Researcher: The target is a winged helix-turn-helix domain-containing protein from Burkholderiaceae: MHRPNDDLPTVARRLTAGKKLLDGVAAAEVAKQMGMAKTTVERYRKLLEQGGLEALRNMSVGGRHSALALADLDWLAEALRASPRDYGFDADGWSNARMRELISRQFGISYSRVYVWQLATRLGVSYRLGRNAH

The starting minibinder is: ESPEKREGLGALAVVAASPEVSAKLPEDSAAKRYLRYFREVNGNGKSPLPAPSLRELREGHRQALRALSPKHRALRRMLEEGLREVRRLERAA

The two are predicted to dock like this:
Amino acid sequence: MHRPNDDLPTVARRLTAGKKLLDGVAAAEVAKQMGMAKTTVERYRKLLEQGGLEALRNMSVGGRHSALALADLDWLAEALRASPRDYGFDADGWSNARMRELISRQFGISYSRVYVWQLATRLGVSYRLGRNAH
Amino acid sequence: ESPEKREGLGALAVVAASPEVSAKLPEDSAAKRYLRYFREVNGNGKSPLPAPSLRELREGHRQALRALSPKHRALRRMLEEGLREVRRLERAA
Repeated sequence: MHRPNDDLPTVARRLTAGKKLLDGVAAAEVAKQMGMAKTTVERYRKLLEQGGLEALRNMSVGGRHSALALADLDWLAEALRASPRDYGFDADGWSNARMRELISRQFGISYSRVYVWQLATRLGVSYRLGRNAH
Repeated sequence: ESPEKREGLGALAVVAASPEVSAKLPEDSAAKRYLRYFREVNGNGKSPLPAPSLRELREGHRQALRALSPKHRALRRMLEEGLREVRRLERAA
């Protein structure tokens, strides 16, 4: 059955990771192969155990259920102090859009533009988002 | 406002809010008092709580650093930067 949300890059990556888990690939190896945080893949595994691929497909984004673990916040803080080029962006500076894309790619979370600014402020790196974050 | 001041102060709130660190901090700790203040200001634009003093901010950073696992190197570095900024402001006062 085709689902419109299956075509979204974040959903497609989630379902690909889920299929690898169902095929018996260890979560750590899936994380490595997919370029995802291990904590994200472990969350996907738990959802698969609860409700299969349908649960993973319908996974909520944003809000309390999408809060980053301390290890994920540590990774993100380090990444934002480095160049976007180190993370595959064709740019010398971070921006709200590039931070949002990094989070989506790494953690499978689609935060709003407003929440990304709030997170950057909380992490003390809002000044790195194109200097328009003052 | 200096971006470095915001960076240092924001890290304390993020670390103190995390379940790993929050579980190690008493509710009356300087770090927890700062977290409550931070949430009110960011939620409502103002707080009925008094703004933390520089001494309280220094104590809160020390508490957070003691509670934070050394494996979280970037967050630890940010807290250390914040602590240095607080001490700089204390000397300037």

Where do they meet?

Modeller: On the target's helical stretch from L70 to R81, and its segment from R122 to R128. Leucines there offer a nonpolar surface, flanked by acidic D74 and E78 and several arginines. The binder approaches mainly with helix 1, helix 5 and the loop before helix 5. Every structure and effect on binding here comes from computation, with nothing measured.

Researcher: What do P3A and E7K do? In binder helix 1, P3 rests on target Y127, while E7 forms a salt bridge with R81, touches G124 and hydrogen-bonds to Y127.

Modeller: The modelled interface holds about level, and the parent sequence stays. Neither new residue keeps a steady target contact, so this corner seems dispensable in the starting design.

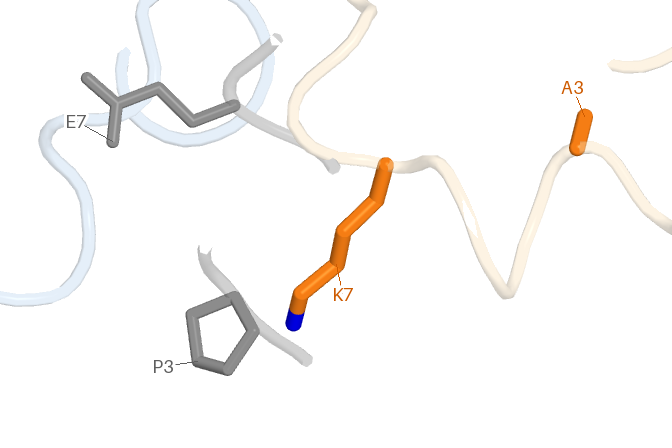
P3A and E7K, with the old binder laid onto the new pose and no target residue near enough to draw; close-ups show old side chains gray, new ones orange and target residues blue. These views use one predicted model apiece and draw its polar contacts as dashes; the description keeps to bonds found in a majority of the models.

Researcher: And R6Q with R73Y? Binder R6 has no steady contact, and R73, in helix 5, hydrogen-bonds through its backbone to target D74.

Modeller: The modelled interface deteriorates, and the design is set aside. Its placement is uncertain, so contacts cannot explain why. Both substitutions remove positive charge, which might matter near the acidic patch.

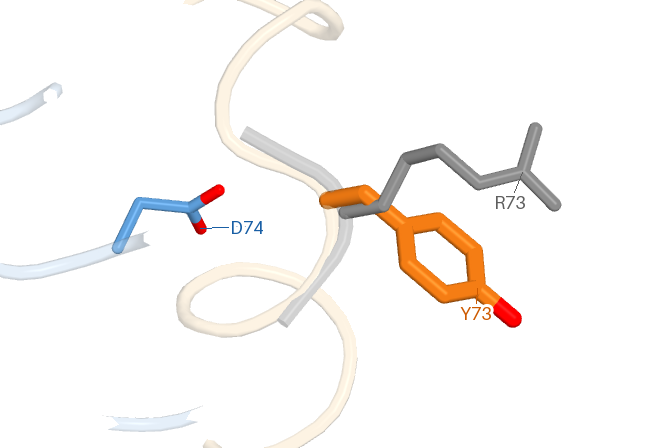
R73Y beside target D74.

Researcher: What about H72Y and L75F? The binder's loop residue H72 lies against target L70, A71 and D74. L75, in helix 5, contacts L70 and L73 and makes a backbone hydrogen bond to D74.

Modeller: The modelled interface improves greatly, and this becomes the parent sequence. Y72 keeps the histidine's partners, while F75 also reaches target L123. Binder A74 gains a backbone hydrogen bond to E78, though E7 loses Y127 and V14 loses its packing against R122. The larger rings probably cover the leucine patch better, but the credit belongs to the pair.

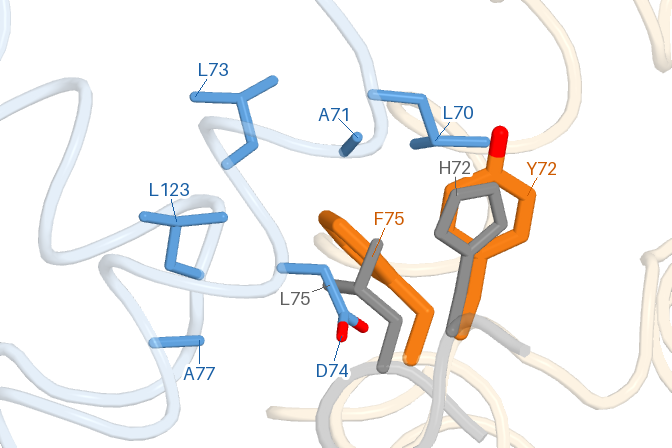
H72Y and L75F among target L70, A71, L73, D74, A77 and L123.

Researcher: Suppose we take Y72A and A74I. Y72 covers target L70, A71 and D74, and binder A74 sits against D74 and E78, hydrogen-bonding to both through its backbone.

Modeller: There is a large deterioration in the modelled interface, so neither is kept. No reliable pose emerges. Losing the ring could uncover the patch, and branched isoleucine could crowd a close approach between helices.

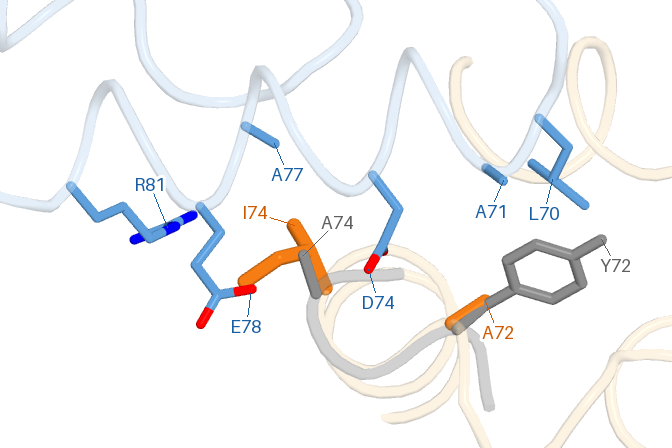
Y72A and A74I with target L70, A71, D74, A77, E78 and R81.

Researcher: How about E7K, G43A and N44S? Binder E7 now pairs with target R81 and touches G124. The other two, in helix 3, have no steady target contact.

Modeller: With these the modelled interface improves, and all three enter the parent sequence. None of the new residues contacts the target steadily, so contacts leave the gain unexplained. Alanine might steady helix 3 better than glycine, but that is conjecture.

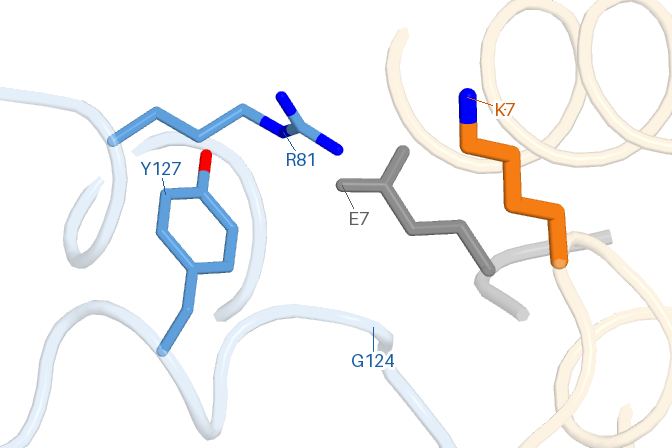
E7K with target R81, G124 and Y127.

Researcher: What follows from E4Y and M78K? Binder E4, in helix 1, forms a salt bridge with target R122, and M78, in helix 5, leans on L123.

Modeller: The modelled interface deteriorates sharply, leaving the parent sequence unchanged. The pose is too doubtful to read. Plausibly, tyrosine forfeits the charge pair, while lysine brings a charge to a leucine and close to target R81.

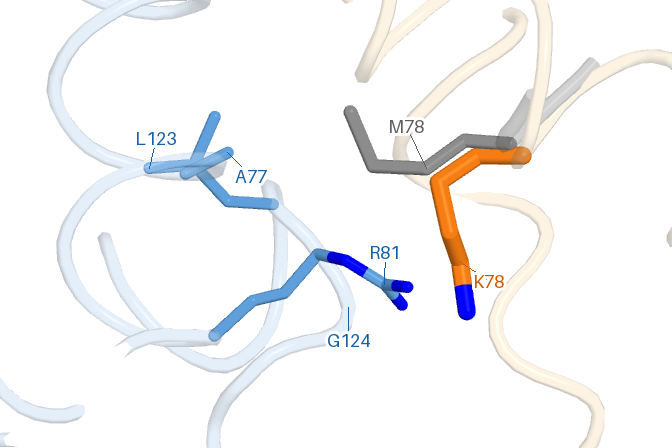
M78K near target A77, R81, L123 and G124.

Researcher: And E4D, R73K and A74G? Binder E4 pairs with target R122, the backbones of R73 and A74 bond to D74, and A74 also bonds to E78 and nestles against A77.

Modeller: These are dropped, as the modelled interface deteriorates badly. D4 only grazes target T121, and K73 grazes D74. G74 keeps the bond to D74 but loses its packing. New contacts farther along helix 5, including a salt bridge from E81 to target R81, evidently cannot compensate. The shorter acid and the missing methyl group may both cost something.

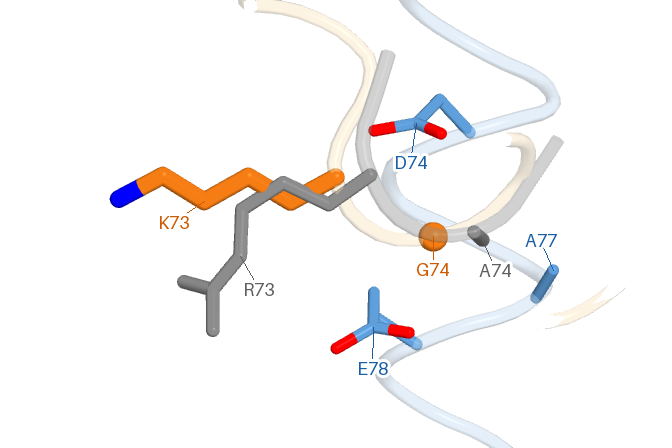
R73K and A74G facing target D74, A77 and E78.

Researcher: Consider K5L, Y72A and F75L. Binder K5 brushes target T121, Y72 covers L70, A71 and D74, and F75 reaches L70, L73, D74 and L123.

Modeller: The modelled interface deteriorates greatly, and the parent sequence stands. L5 has no steady partner, and A72 and L75 retain only D74. Binder E20 picks up L70, but K7 comes near the like charge of R81. Removing both rings probably leaves the leucine patch poorly covered.

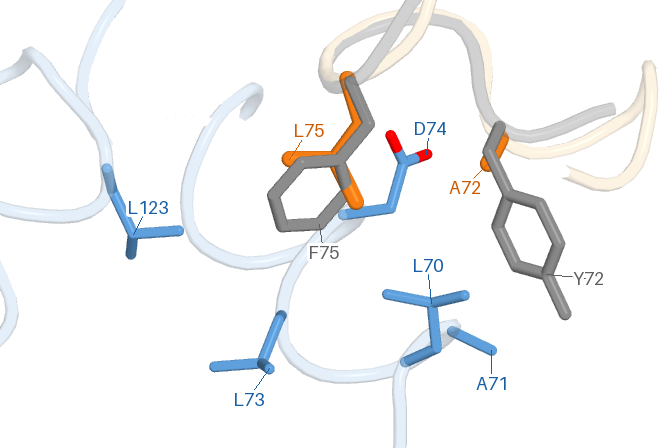
Y72A and F75L with target L70, A71, L73, D74 and L123.

Researcher: What if F75L comes with V14A? Binder F75 spans the three target leucines, while V14, in helix 1, lightly touches L70, L73 and R122.

Modeller: A large deterioration in the modelled interface rules this design out. L75 holds L70, L73 and D74 but misses L123, and A14 just skims L73. Binder A74 loses its bond to E78, though E81 pairs with R81. Shrinking two side chains over one patch may leave a gap.

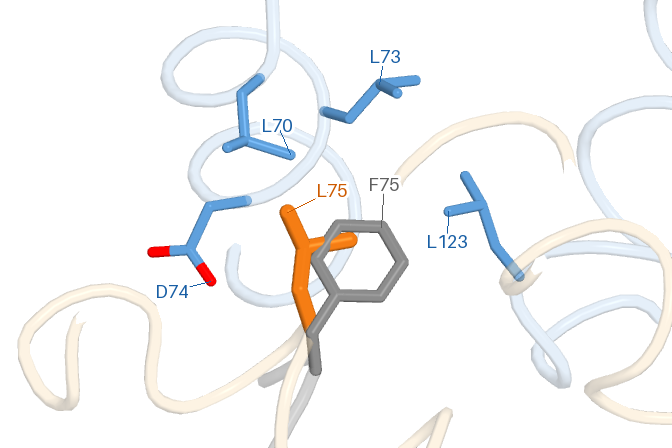
F75L against target L70, L73, D74 and L123.

Researcher: And V14A with A11Q? Binder V14 has those light contacts, and A11, also in helix 1, makes a backbone-to-backbone hydrogen bond with target R122.

Modeller: Again the modelled interface deteriorates severely, and neither is retained. Q11 keeps the bond and adds contact with L123, while A14 merely brushes L70. A polar amide may suit that leucine poorly, or valine may fill more useful space than its light contacts suggest.

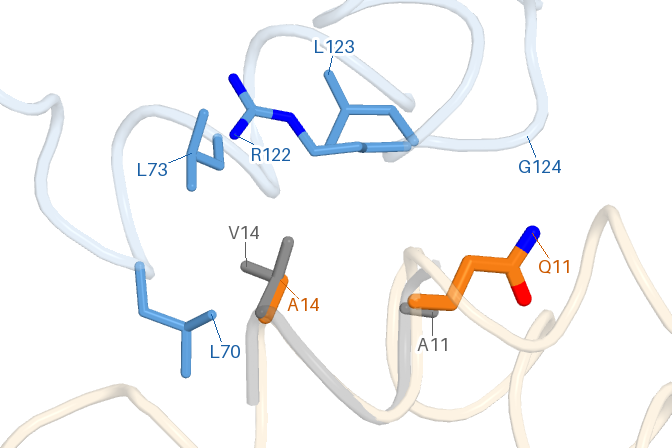
A11Q and V14A near target L70, L73, R122, L123 and G124.

Researcher: What do K5L and K7E give? Binder K5 grazes target T121, and K7 has no steady partner.

Modeller: The modelled interface improves, making this the parent sequence. L5 has no steady contact, but the restored E7 forms salt bridges with target R81 and R128, touches V125 and hydrogen-bonds to Y127. Binder P3 and R6 also settle against Y127, and R77 against R81. Meanwhile A11 loses its bond to R122, A74 its bond to E78, and M78 its contact with L123. An acid suits those arginines, although E7K was tolerated earlier, so its value may depend on the surrounding sequence, including L5.

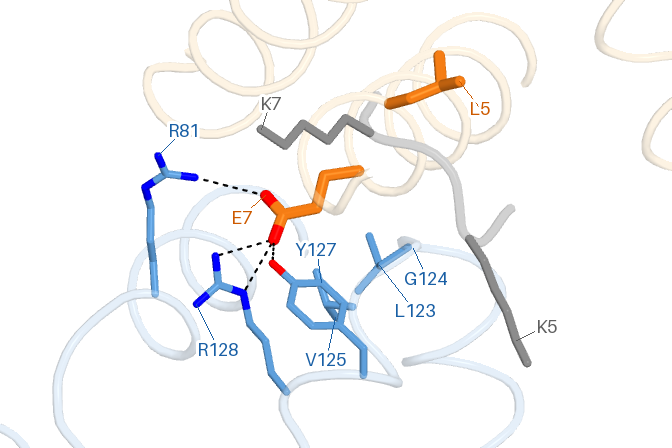
K5L and K7E, with the old binder laid onto the new pose, near target R81, L123, G124, V125, Y127 and R128.

Researcher: How do A11S, R73D and F75L fare? Binder A11 now skims target L123, the R73 backbone bonds to D74, and F75 spans the leucines.

Modeller: The modelled interface is essentially unchanged, so the parent sequence remains. S11 still skims L123, and D73 keeps the bond, which needs no particular side chain. L75 loses L73 and L123, but binder V14 takes up L73, perhaps compensating. M78 also gains contact with target R81 as R77 loses its packing there. Neither phenylalanine at 75 nor positive charge at 73 appears essential here.

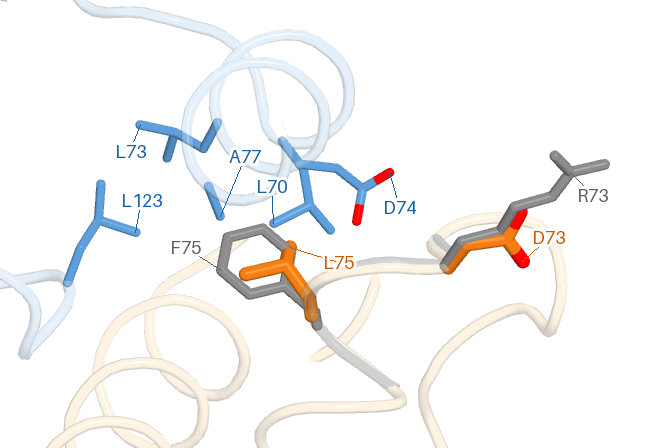
R73D and F75L with target L70, L73, D74, A77 and L123.

Researcher: What about K71Y and A74H? The binder's loop residue K71 brushes target D74, and A74 fits against D74, A77 and E78.

Modeller: The modelled interface deteriorates steeply, and both are discarded. The binder has no dependable placement, so any reason is tentative, but histidine may be too bulky for the alanine's space.

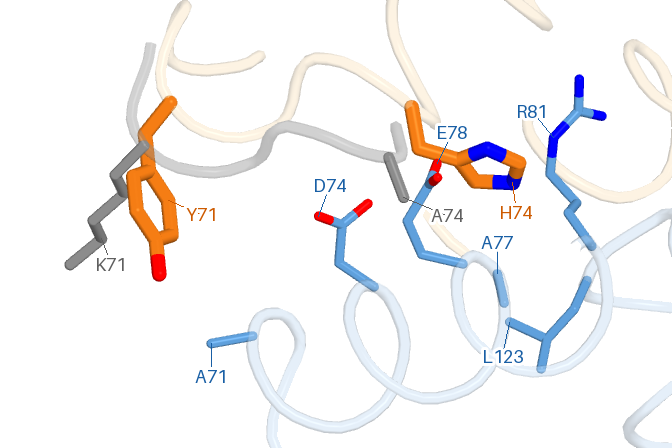
K71Y and A74H near target A71, D74, A77, E78, R81 and L123.

Researcher: And Y72F with A74M? Binder Y72 lies over target L70, A71 and D74, with A74 in that same close fit.

Modeller: This design is passed over too, with a large deterioration in the modelled interface. F72 keeps the tyrosine's partners. M74 retains the backbone bond but shifts its packing from D74 toward R81. Binder R77 loses its salt bridge to E78 and its packing against R81, and E7 loses V125. Methionine may wedge the helices apart, though the missing tyrosine hydroxyl could also matter.

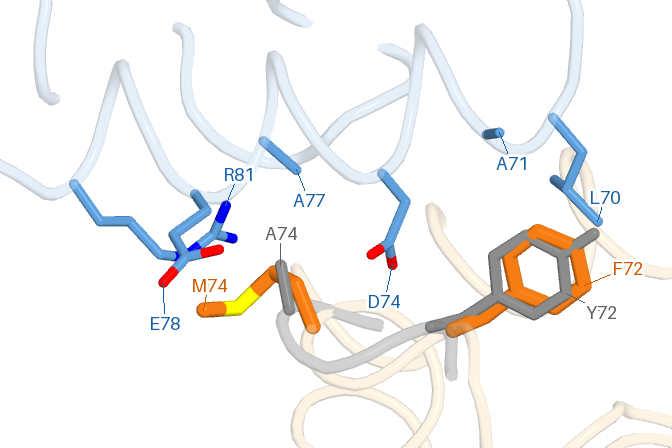
Y72F and A74M with target L70, A71, D74, A77, E78 and R81.

Researcher: What happens with F38Y and Y72A? Binder F38, in helix 3, rests against target R122, and Y72 covers L70, A71 and D74.

Modeller: The modelled interface deteriorates greatly, so the parent sequence is kept. Y38 only brushes R122, and A72 only brushes D74. Every design with Y72A has fared poorly, suggesting that the ring matters, though it never changes alone.

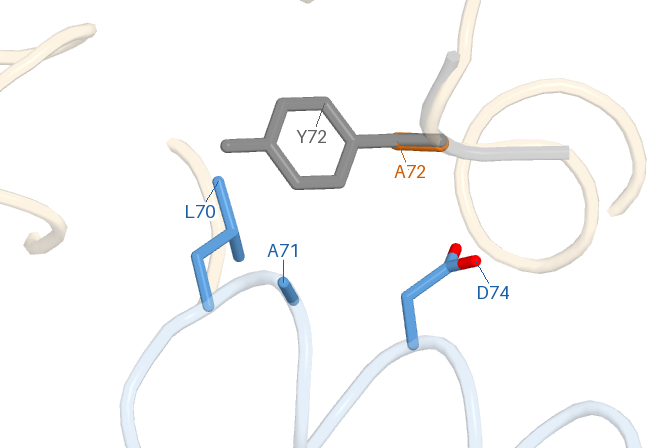
Y72A beside target L70, A71 and D74.

Researcher: And L68P with A74G? The binder's loop residue L68 lightly touches target L70, and A74 sits against D74, A77 and E78.

Modeller: Here the modelled interface deteriorates heavily, and neither carries forward. No trustworthy pose is found. Proline may distort the loop, while glycine removes a packing methyl group and could loosen helix 5.

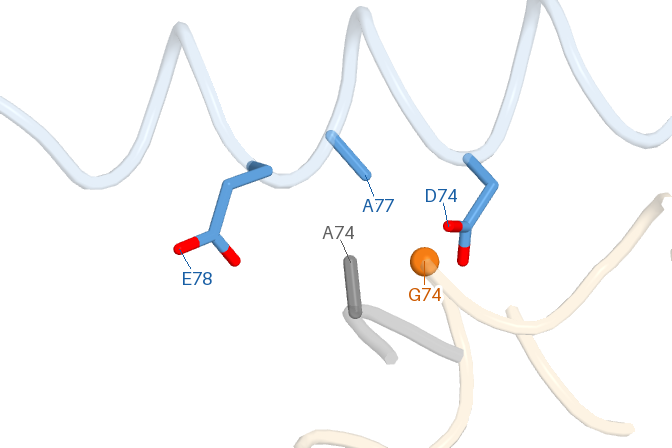
A74G, with the variant laid onto the earlier design's pose, beside target D74, A77 and E78.

Researcher: Which design is best overall, and what does this target want?

Modeller: The best carries K5L, G43A, N44S, H72Y and L75F: ESPELREGLGALAVVAASPEVSAKLPEDSAAKRYLRYFREVNASGKSPLPAPSLRELREGHRQALRALSPKYRAFRRMLEEGLREVRRLERAA

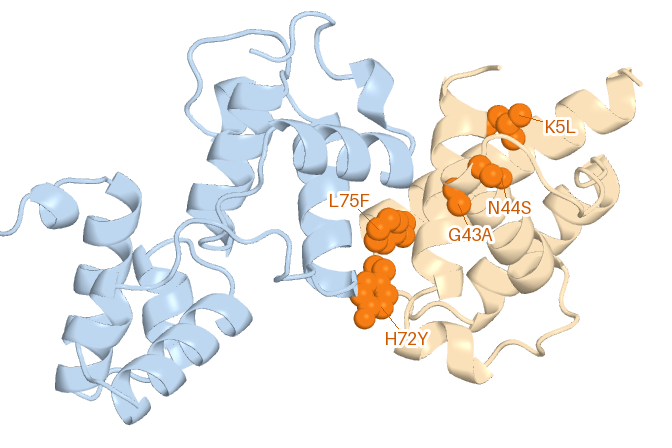
The whole final complex, with the target pale blue, the binder pale orange and side chains that differ from the start as orange spheres.

Modeller: Its modelled interface improves greatly on the start and is predicted with confidence.

The predictions favor covering target L70, L73 and L123 with binder Y72 and F75, supported by V14, although leucine can serve at 75 in some company. They favor alanine at binder 74, where helix 5 offers backbone hydrogen bonds to target D74. Around this core, binder E7 pairs with R81 and R128, R77 with E78, and E81 with R81, while P3 and R6 rest against Y127 and F38 against R122. Binder positions 7 and 73 can tolerate charge reversal.

They disfavor alanine at binder 72 or 14, glycine or bulky residues at 74, and possibly lysine at 78 or replacing E4. Each of those substitutions comes with others, so these warnings remain inferences.